Changing an antibody Fv against a DRBM domain-containing protein

The target was a DRBM domain-containing protein from Stephania yunnanensis.

Target sequence: MTMDETGVHKNLLQETAHRAGLNLPVYTTVRSSPDHLPVFTSTVELEDLKFNGAPAKTKKQAEKNAAMAAWAALKQRCSRWKVR

Starting Fv, numbered sequentially along each chain: VH: EVQLVESGPALVKPTQTLTLTCSFSGFSLSKSDIAVSWIRQPPGKALEWLALIGSVDYGEYITYSSSLKTRLTISKDTSKSQVVLTMTNMDPVDTATYYCARAIDDDESGTFVFDLWGRGTLVTVSS VL: QPVLTQPPSASGTPGQRVTISCSGSSSKFGRYVVSWYQQVPGTAPKLLIYGNNKRASGVPDRFSGSKSATSASLAISGLQSEDEADYYCAAQPLGLSLPTVFGGGTKLTVL

Modelled complex:
């Protein structure tokens, strides 16, 4: 497992939102598969920006995947947001 | 050759849901510096941005026009080179030409710019 | 949501210089990044200027852009008949979502 296996990305996302004076991240999870093989996809919303994570077999892992996607985007786009 | 082509119904009744497909070729939506956006233009009126979808490591990101976000859903299928826009509860004021466009991430400015546009598709919502 | 205001029309004669302005309703306009699009009637828009002042590939150097804290301008020097078109400014306000806002457009007539 990588450095993010403990939910680090959810915490980083929350801390970044707080430091920037933004609303806290909001997670929404959807089940999209047959009952015997459930697949979950989570979306995390930060202001008006939405990030869909990779599908997972549990809601908890789907939320972590969404947070990971959001954090990857934030790292790539720091300069774009013109934060002080 | 790089191109985008919009497809969907030319005529929609009020209250119906519009589904538009953007089929593109000559580039991939799997990279994070490229996205696809939808823009519309009512006859004789100004351009109006609707939505944008792009890829990031481990997922995708989406933004919507704040005034229309409750009516819009955008999705992508990278393997089919397609982006789909759904707009609910159509009204005659939604009559417009709908464009999809390639959005390029400009590192220096930190913005997306629409450097390639489809030819557009006219959607008429009957009165 | 911010509003970008452009004059509804502009005109010039061949060989002259014309400018088209774009101003924002927000006091934060100085932090926006502006791009400009040309739309020949009956066709899709074409990117002219991005990053406030950078020309897109294939755009002649007689097109130029500038930006201040309160407004942006598109300048067209050596005006030609084929420059007759609608011109739109677009901006991305500061924020995480990076939405795009278009101005109302300016119809340029070449006399």
């Amino acid at each position: 497992m990588t450095m993010d296996e403990t939910g680090v990305h959810k915490n980083l996302l929350q801390e970044t939102a707080h430091r920037a004076g933004l609303n806290l991240p909001v997670y929404t999870t959807v089940r999209s598969s047959p009952d015997h093989l459930p697949v979950f996809t989570s979306t995390v919303e930060l202001e008006d920006l939405k990030f869909n994570g990779a599908p997972a077999k549990t809601k908890k892992q789907a939320e972590k995947n969404a947070a990971m996607a959001a954090w990857a985007a934030l790292k790539q786009r720091c300069s774009r947001w013109k934060v002080r | 050759e790089v191109q985008l082509v919009e497809s969907g119904p030319a005529l929609v009744k009020p209250t119906q849901t519009l589904t538009l497909t953007c089929s593109f070729s000559g580039f991939s939506l799997s990279k994070s510096d490229i996205a696809v956006s939808w823009i519309r233009q009512p006859p004789g009126k100004a351009l109006e941005w609707l939505a944008l979808i792009g890829s990031v490591d481990y997922g995708e990101y989406i933004t919507y026009s704040s005034s229309l976000k409750t009516r819009l859903t955008i999705s992508k299928d990278t393997s089919k080179s397609q982006v789909v826009l759904t707009m609910t509860n159509m009204d005659p004021v939604d009559t417009a030409t709908y464009y999809c466009a390639r959005a390029i991430d400009d590192d220096e400015s930190g913005t997306f710019v629409f450097d390639l546009w489809g030819r557009g598709t006219l959607v008429t919502v009957s009165s | 949501q911010p509003v970008l205001t452009q004059p509804p029309s502009a005109s010039g004669t061949p060989g002259q210089r014309v400018t088209i302005s774009c101003s924002g309703s927000s006091s934060k306009f100085g932090r926006y990044v502006v791009s400009w699009y040309q739309q020949v009637p009956g066709t899709a828009p074409k990117l002219l200027i991005y990053g406030n002042n950078k020309r897109a590939s294939g755009v002649p150097d007689r097109f130029s852009g500038s930006k201040s804290a309160t407004s942006a301008s598109l300048a067209i020097s050596g005006l030609q008949s084929e420059d007759e078109a609608d011109y739109y400014c677009a901006a991305q306000p500061l924020g995480l979502s990076l939405p795009t806002v278009f101005g109302g457009g300016t119809k340029l007539t070449v006399l």

All structures and changes in binding were computed, and none was checked by measurement.

The first step combined heavy-chain S109A + light-chain L96I. Ser109, in CDR-H3, had no lasting contact, while Leu96, in CDR-L3, lay against target Leu22, Leu46 and Trp81. The variant was expected to bind on par with the starting design, which remained the reference. Ala109 made no contact either, and Ile96 exchanged Trp81 for target Leu49 and Leu74, suggesting that this hydrophobic patch accepted either isomer.

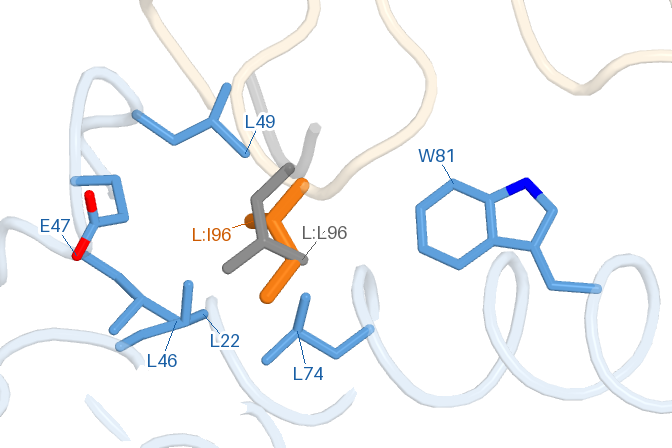
Light-chain L96I (old side chain gray, new orange) is shown among target Leu22, Leu46, Leu49, Leu74 and Trp81 (blue). Throughout, dashed lines are the polar contacts of just the one model drawn; some don't hold up in repeat predictions, and the text doesn't count them.

Heavy-chain G59L + G110I replaced a CDR-H2 glycine that grazed target Asn52 and Ala69 and a CDR-H3 glycine that grazed target Arg80. The predicted affinity trailed that of the reference. The complex could not be modelled reliably, perhaps because one of the sites lacked room for a bulky side chain.

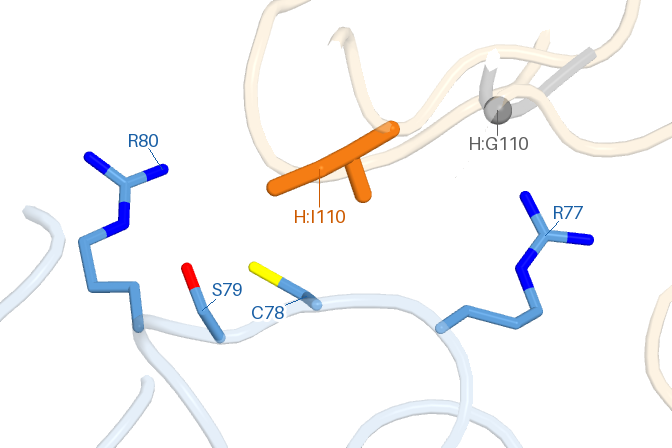
Heavy-chain G110I is shown near target Arg77 and Arg80.

Next came heavy-chain Y58G + light-chain P99L. Tyr58 shared a backbone hydrogen bond with target Ala54 and rested on target Met68, whereas Pro99 had no regular partner. With this pair, predicted binding improved greatly, and the variant became the reference. Gly58 kept the backbone bond, Leu99 reached target Asp48, and light-chain Leu98 settled onto target Leu49. The tyrosine ring was apparently dispensable, and removing the proline may have let CDR-L3 fit more closely.

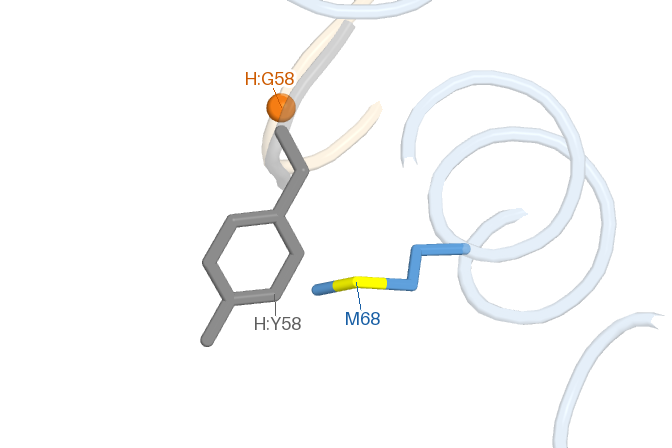
Heavy-chain Y58G is shown beside target Met68.

Heavy-chain G59S + light-chain L98Y altered the glycine near target Asn52 and the leucine that lay on target Leu49 and bonded through its backbone to target Asp48. The predicted binding outlook was strongly negative. No dependable structure emerged. Position 59 may have needed glycine's backbone freedom, or tyrosine may have overfilled the leucine's site.

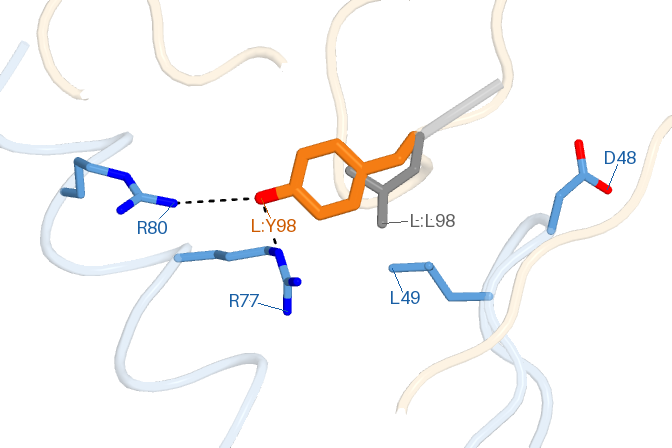
Light-chain L98Y is shown near target Asp48, Leu49 and Arg77.

Heavy-chain D33V + Y61T + D105Y touched all three heavy-chain CDRs. Asp33 brushed target Arg77 and Arg80, Asp105 formed salt bridges with both, and Tyr61 lay against target Phe51. The variant was expected to bind much more weakly than the reference. Its placement was uncertain, but losing acidic groups near the arginines and shrinking the hydrophobic surface at position 61 were both plausible costs.

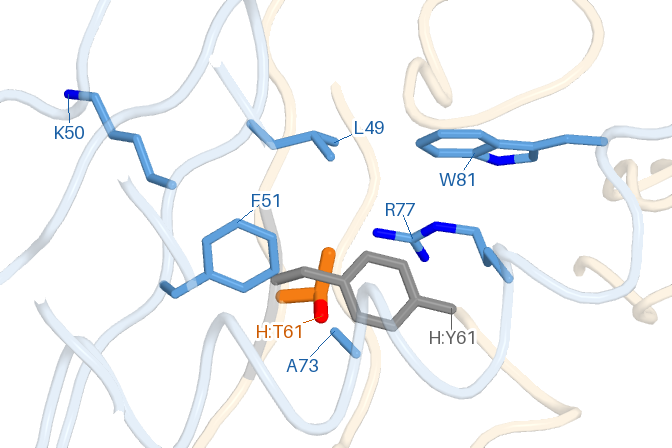
Heavy-chain Y61T is shown near target Leu49, Lys50 and Phe51.

In light-chain G95S + L99F, the glycine had skimmed target Arg80 and Trp81, and the leucine had rested on target Asp48. The computed affinity fell below that of the reference. Ser95 only skimmed Trp81, and Phe99 scarcely reached Asp48. Heavy-chain Gly110 and light-chain Leu98 gained contacts with target Arg77, but these apparently did not offset the looser fit.

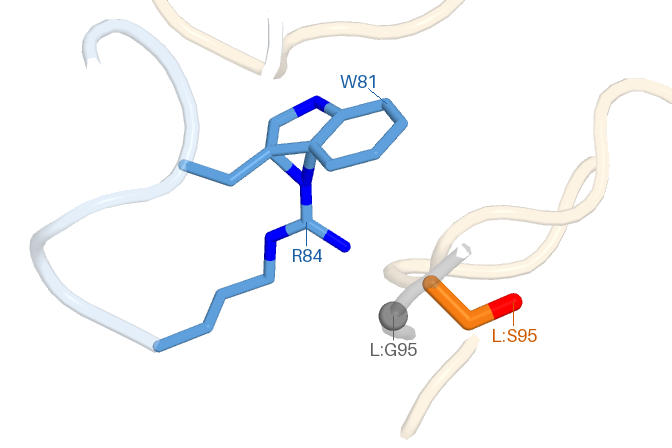
Light-chain G95S is shown near target Trp81 and Arg84.

Heavy-chain D57E + Y61I lay within CDR-H2. Asp57 lightly touched target helix residues Ala69, Ala72 and Gln76, and Tyr61 contacted target Phe51. With these changes, modelled binding improved, and both entered the reference. Glu57 stayed peripheral, Ile61 covered target Leu49 as well as Phe51, and heavy-chain Gly110 gained a backbone hydrogen bond to target Arg77. A branched aliphatic side chain probably suited this hydrophobic strand surface, although its effect was not isolated.

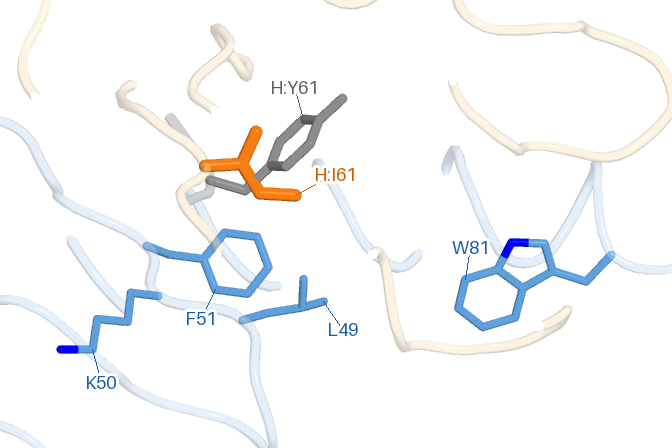
Heavy-chain Y61I is shown beside target Leu49 and Phe51.

The next step was heavy-chain D107P + G110T + light-chain G30A. Asp107 formed a salt bridge with target Arg80, Gly110 had its backbone bond to target Arg77, and Gly30, in CDR-L1, had no stable contact. The computed outlook for binding was positive, and all three changes were carried forward. Pro107 bonded to Arg80 through its backbone, Thr110 kept the Arg77 bond while nestling against both arginines, and Ala30 remained free. Heavy-chain Asp107 and Asp105 both lost their bridges to Arg80, so close packing and a stiffer loop may have mattered more than charge.

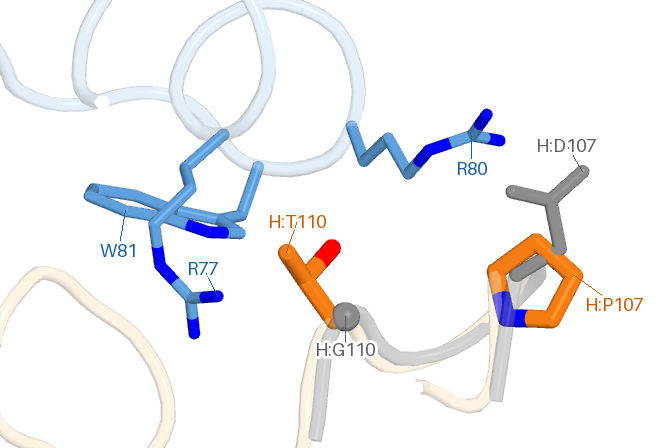
Heavy-chain G110T + D107P is shown beside target Arg77, Arg80 and Trp81.

Heavy-chain V113Y + light-chain L96I changed a valine with no persistent contact and the leucine now lying against target Leu22, Leu74 and Trp81. The variant was expected to match the reference, which was retained. Tyr113 found no partner. Ile96 added target Leu46, Glu47 and Leu49, but touching more residues did not seem to make a better fit.

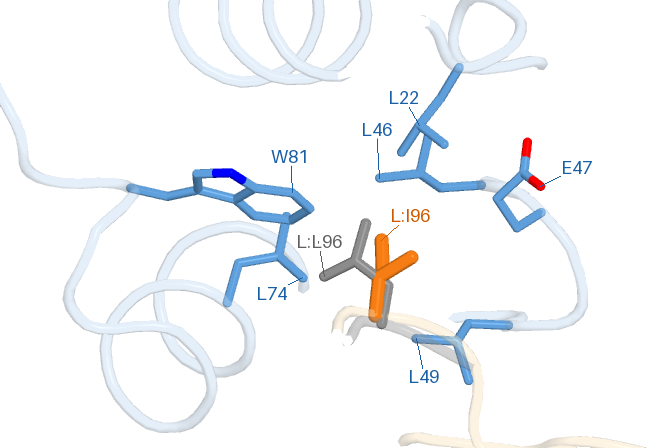
Light-chain L96I is shown among target Leu22, Leu46, Leu49, Leu74 and Trp81.

In heavy-chain S109V + light-chain S97A, Ser109 had no regular contact, whereas Ser97 hydrogen-bonded to target Asp48. The predicted affinity trailed far behind that of the reference. Val109 stayed unengaged, and Ala97 merely grazed target Trp81. Heavy-chain Thr63 and light-chain Leu98 also lost hydrogen bonds to Asp48, and heavy-chain Thr110 no longer lay against target Arg77. The serine hydroxyl probably supported a polar network shared by both chains.

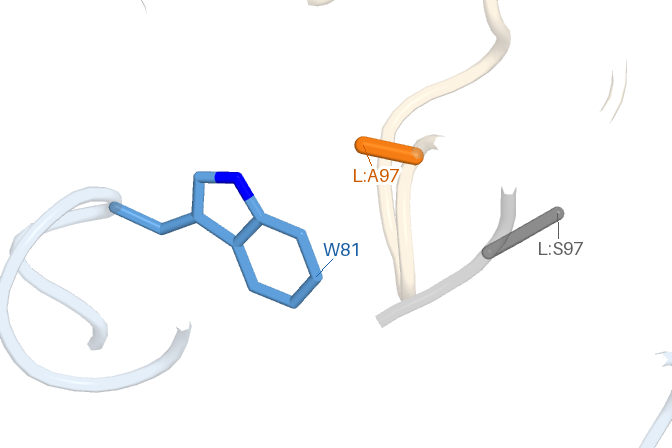
Light-chain S97A is shown near target Trp81, with the old binder laid onto the new pose.

Heavy-chain I61V + T111F + light-chain L99I followed. Ile61 covered target Leu49 and Phe51, Thr111 had no lasting partner, and Leu99 rested on target Asp48. With this set, predicted binding weakened. Val61 and Ile99 kept the same partners and Phe111 brushed target Trp81, but heavy-chain Thr110 lost its packing against target Arg77. The shorter valine may have filled its site less well, though the contacts did not single out a cause.

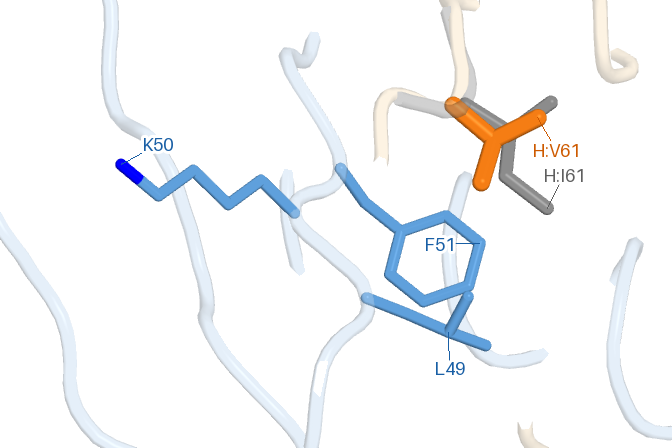
Heavy-chain I61V is shown beside target Leu49 and Phe51.

Heavy-chain D105N + V113Y + light-chain L96I added one change to an earlier pair. Asp105 now only skimmed target Gln76 and Arg77, Val113 was unengaged, and Leu96 contacted target Leu22, Leu74 and Trp81. The predicted binding outlook was neutral, and the reference stood. Asn105 grazed Arg77 and Tyr113 stayed free. Ile96 traded Leu22 for target Leu49 and made a backbone bond to Arg77, against which heavy-chain Thr110 no longer packed. Since the pair alone had also been neutral, the charge at position 105 seemed dispensable by this stage.

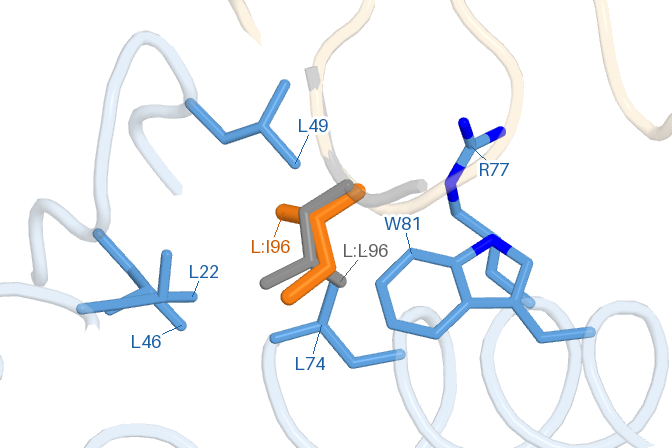
Light-chain L96I is shown among target Leu49, Leu74, Arg77 and Trp81.

Heavy-chain G59H + P107K + light-chain L98S replaced the glycine near target Asn52 and Ala69, the proline bonded to target Arg80, and the leucine engaging target Asp48 and Leu49. The variant was expected to bind far less tightly than the reference. The model gave no trustworthy arrangement. Histidine could have crowded position 59, lysine brought positive charge toward an arginine, and serine offered little hydrophobic surface.

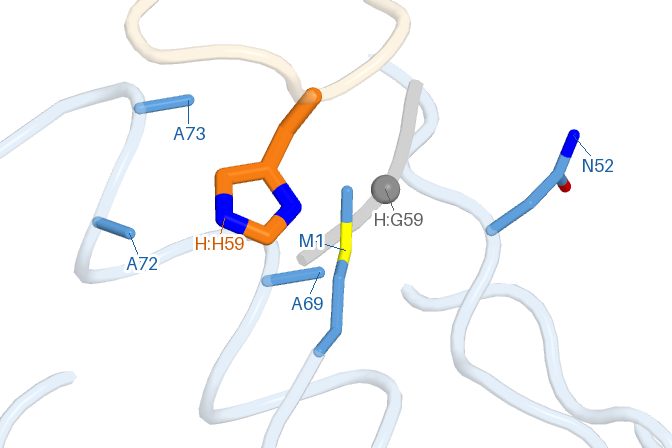
Heavy-chain G59H is shown near target Asn52, Ala69 and Ala73.

Heavy-chain I61H + light-chain L98H changed two residues that both touched target Leu49, with Ile61 also covering target Phe51 and Leu98 bonding to target Asp48. The computed affinity was far below that of the reference. The binding geometry was unresolved, but polar imidazole rings were probably poor substitutes for aliphatic side chains around Leu49.

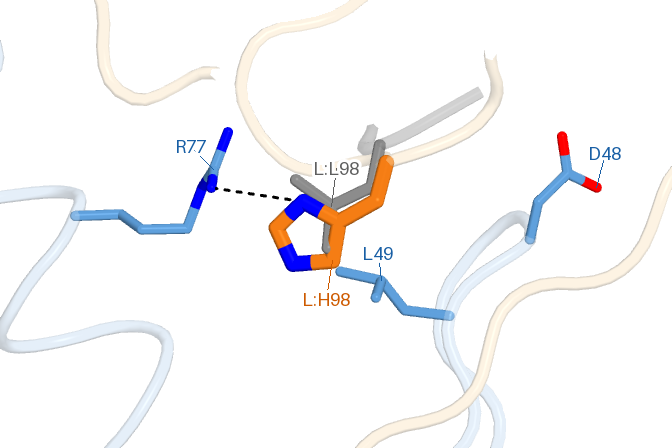
Light-chain L98H is shown near target Asp48, Leu49 and Arg77.

Heavy-chain T110V + F112W altered the threonine lying against target Arg77 and Arg80 and a phenylalanine at the fringe of Arg77. With this pair, modelled binding weakened. Val110 kept the backbone bond to Arg77 but packed only against Arg80, Trp112 stayed marginal, and heavy-chain Asp105 regained its Arg80 salt bridge. Threonine's hydroxyl may have suited these polar surroundings better than a methyl group, although the tryptophan could also have contributed.

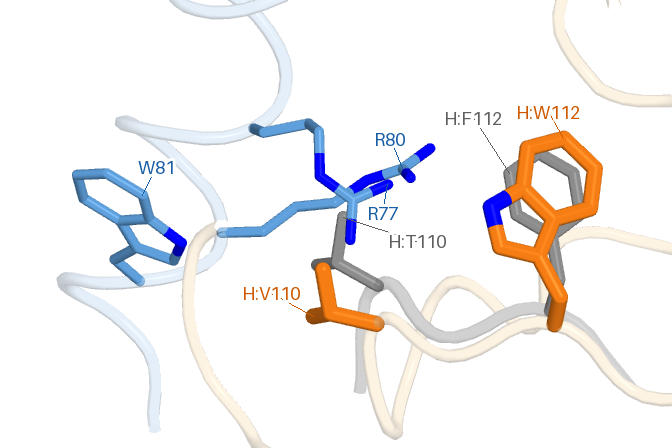
Heavy-chain T110V + F112W is shown near target Arg77, Arg80 and Trp81.

Heavy-chain V56Y + E60W + P107Y introduced aromatic rings. Val56 sat on target Ala69 and Ala73, Glu60 hydrogen-bonded to target Asn52, including backbone to backbone, and Pro107 bonded to target Arg80. The computed outlook for binding was strongly negative. Tyr56 added contacts with target Phe51 and Asn52, but Trp60 and Tyr107 only leaned on their partners, without the former hydrogen bonds. Heavy-chain Gly58 also lost its bond to target Ala54, suggesting that the bulk pried CDR-H2 away from the target strand.

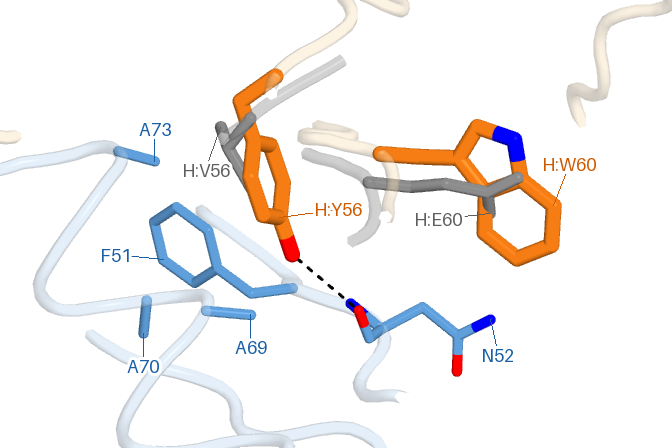
Heavy-chain E60W + V56Y is shown near target Phe51, Asn52, Ala69 and Ala73.

In heavy-chain G58L + I61Y + light-chain L98V, Gly58 had bonded to target Ala54, Ile61 had covered target Leu49 and Phe51, and Leu98 had engaged target Asp48 and Leu49. The variant was expected to bind much more weakly than the reference. Leu58 reached target Met68 but lost the backbone bond, Tyr61 kept only Phe51, and Val98 made just glancing contacts. Heavy-chain Thr63 also lost its bonds to Asp48, so the fit along the strand had probably loosened.

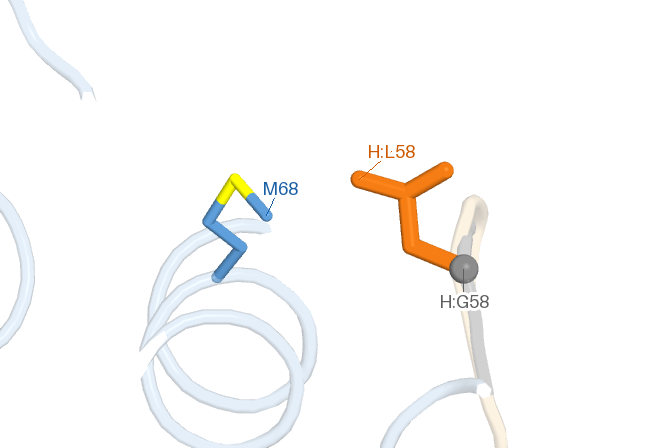
Heavy-chain G58L is shown beside target Met68.

Heavy-chain I61E + light-chain L96V + L99I changed the isoleucine on target Leu49 and Phe51, the leucine among target Leu22, Leu74 and Trp81, and the leucine on target Asp48. The predicted affinity fell far short of the reference. No credible complex was obtained. A carboxylate on a hydrophobic surface was a likely liability, and the smaller Val96 may have added to it.

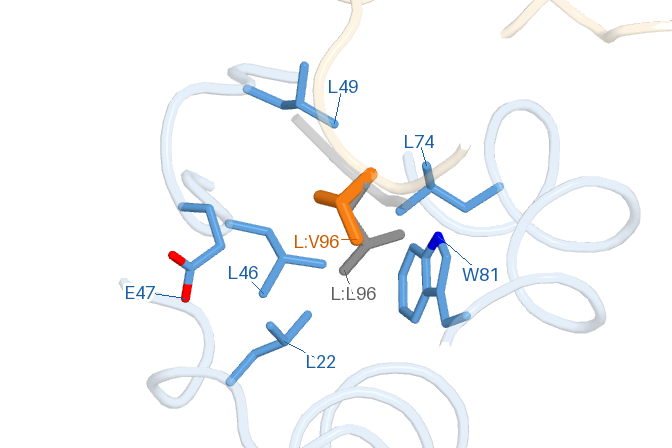
Light-chain L96V is shown among target Leu22, Leu46, Leu49, Leu74 and Trp81.

The best design overall carried heavy-chain D57E + Y58G + Y61I + D107P + G110T and light-chain G30A + P99L. It was predicted to bind far better than the starting Fv, with moderate confidence in the modelled interface.

Final Fv: VH: EVQLVESGPALVKPTQTLTLTCSFSGFSLSKSDIAVSWIRQPPGKALEWLALIGSVEGGEIITYSSSLKTRLTISKDTSKSQVVLTMTNMDPVDTATYYCARAIDDPESTTFVFDLWGRGTLVTVSS VL: QPVLTQPPSASGTPGQRVTISCSGSSSKFARYVVSWYQQVPGTAPKLLIYGNNKRASGVPDRFSGSKSATSASLAISGLQSEDEADYYCAAQPLGLSLLTVFGGGTKLTVL

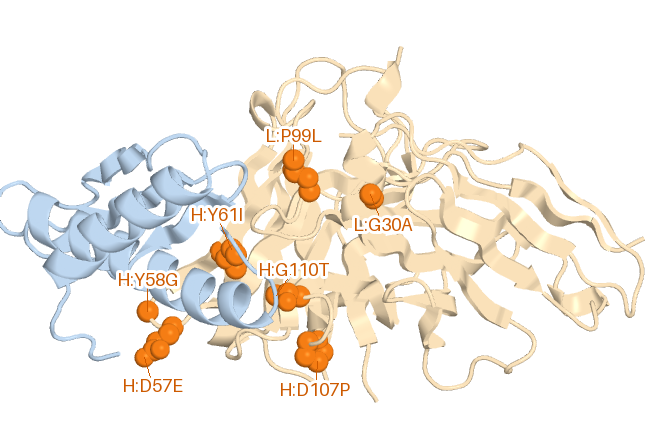
The final complex is shown with the target pale blue, the binder pale orange and the changed side chains as orange spheres.

The predictions favored a binder whose heavy-chain Gly58, Glu60 and Ile62 paired backbone to backbone with target Ala54, Asn52 and Lys50, with glycine kept at heavy-chain 59 and the compact Val56 on target Ala69 and Ala73. They favored aliphatic side chains on the hydrophobic surfaces: heavy-chain Ile61 and light-chain Leu98 around target Leu49, and leucine or isoleucine at light-chain 96 near target Leu74 and Trp81. Target Asp48 was best served by the hydroxyls of heavy-chain Thr63 and light-chain Ser97, with light-chain Leu99 alongside. At target Arg77 and Arg80, heavy-chain Thr110 and Pro107 supplied backbone bonds and a close fit without needing salt bridges.

The predictions disfavored variants that crowded CDR-H2, placed polar groups at heavy-chain 61, replaced light-chain Leu98 or removed the hydroxyl of light-chain Ser97. Because the changes came in groups, these preferences for individual residues remained inferences.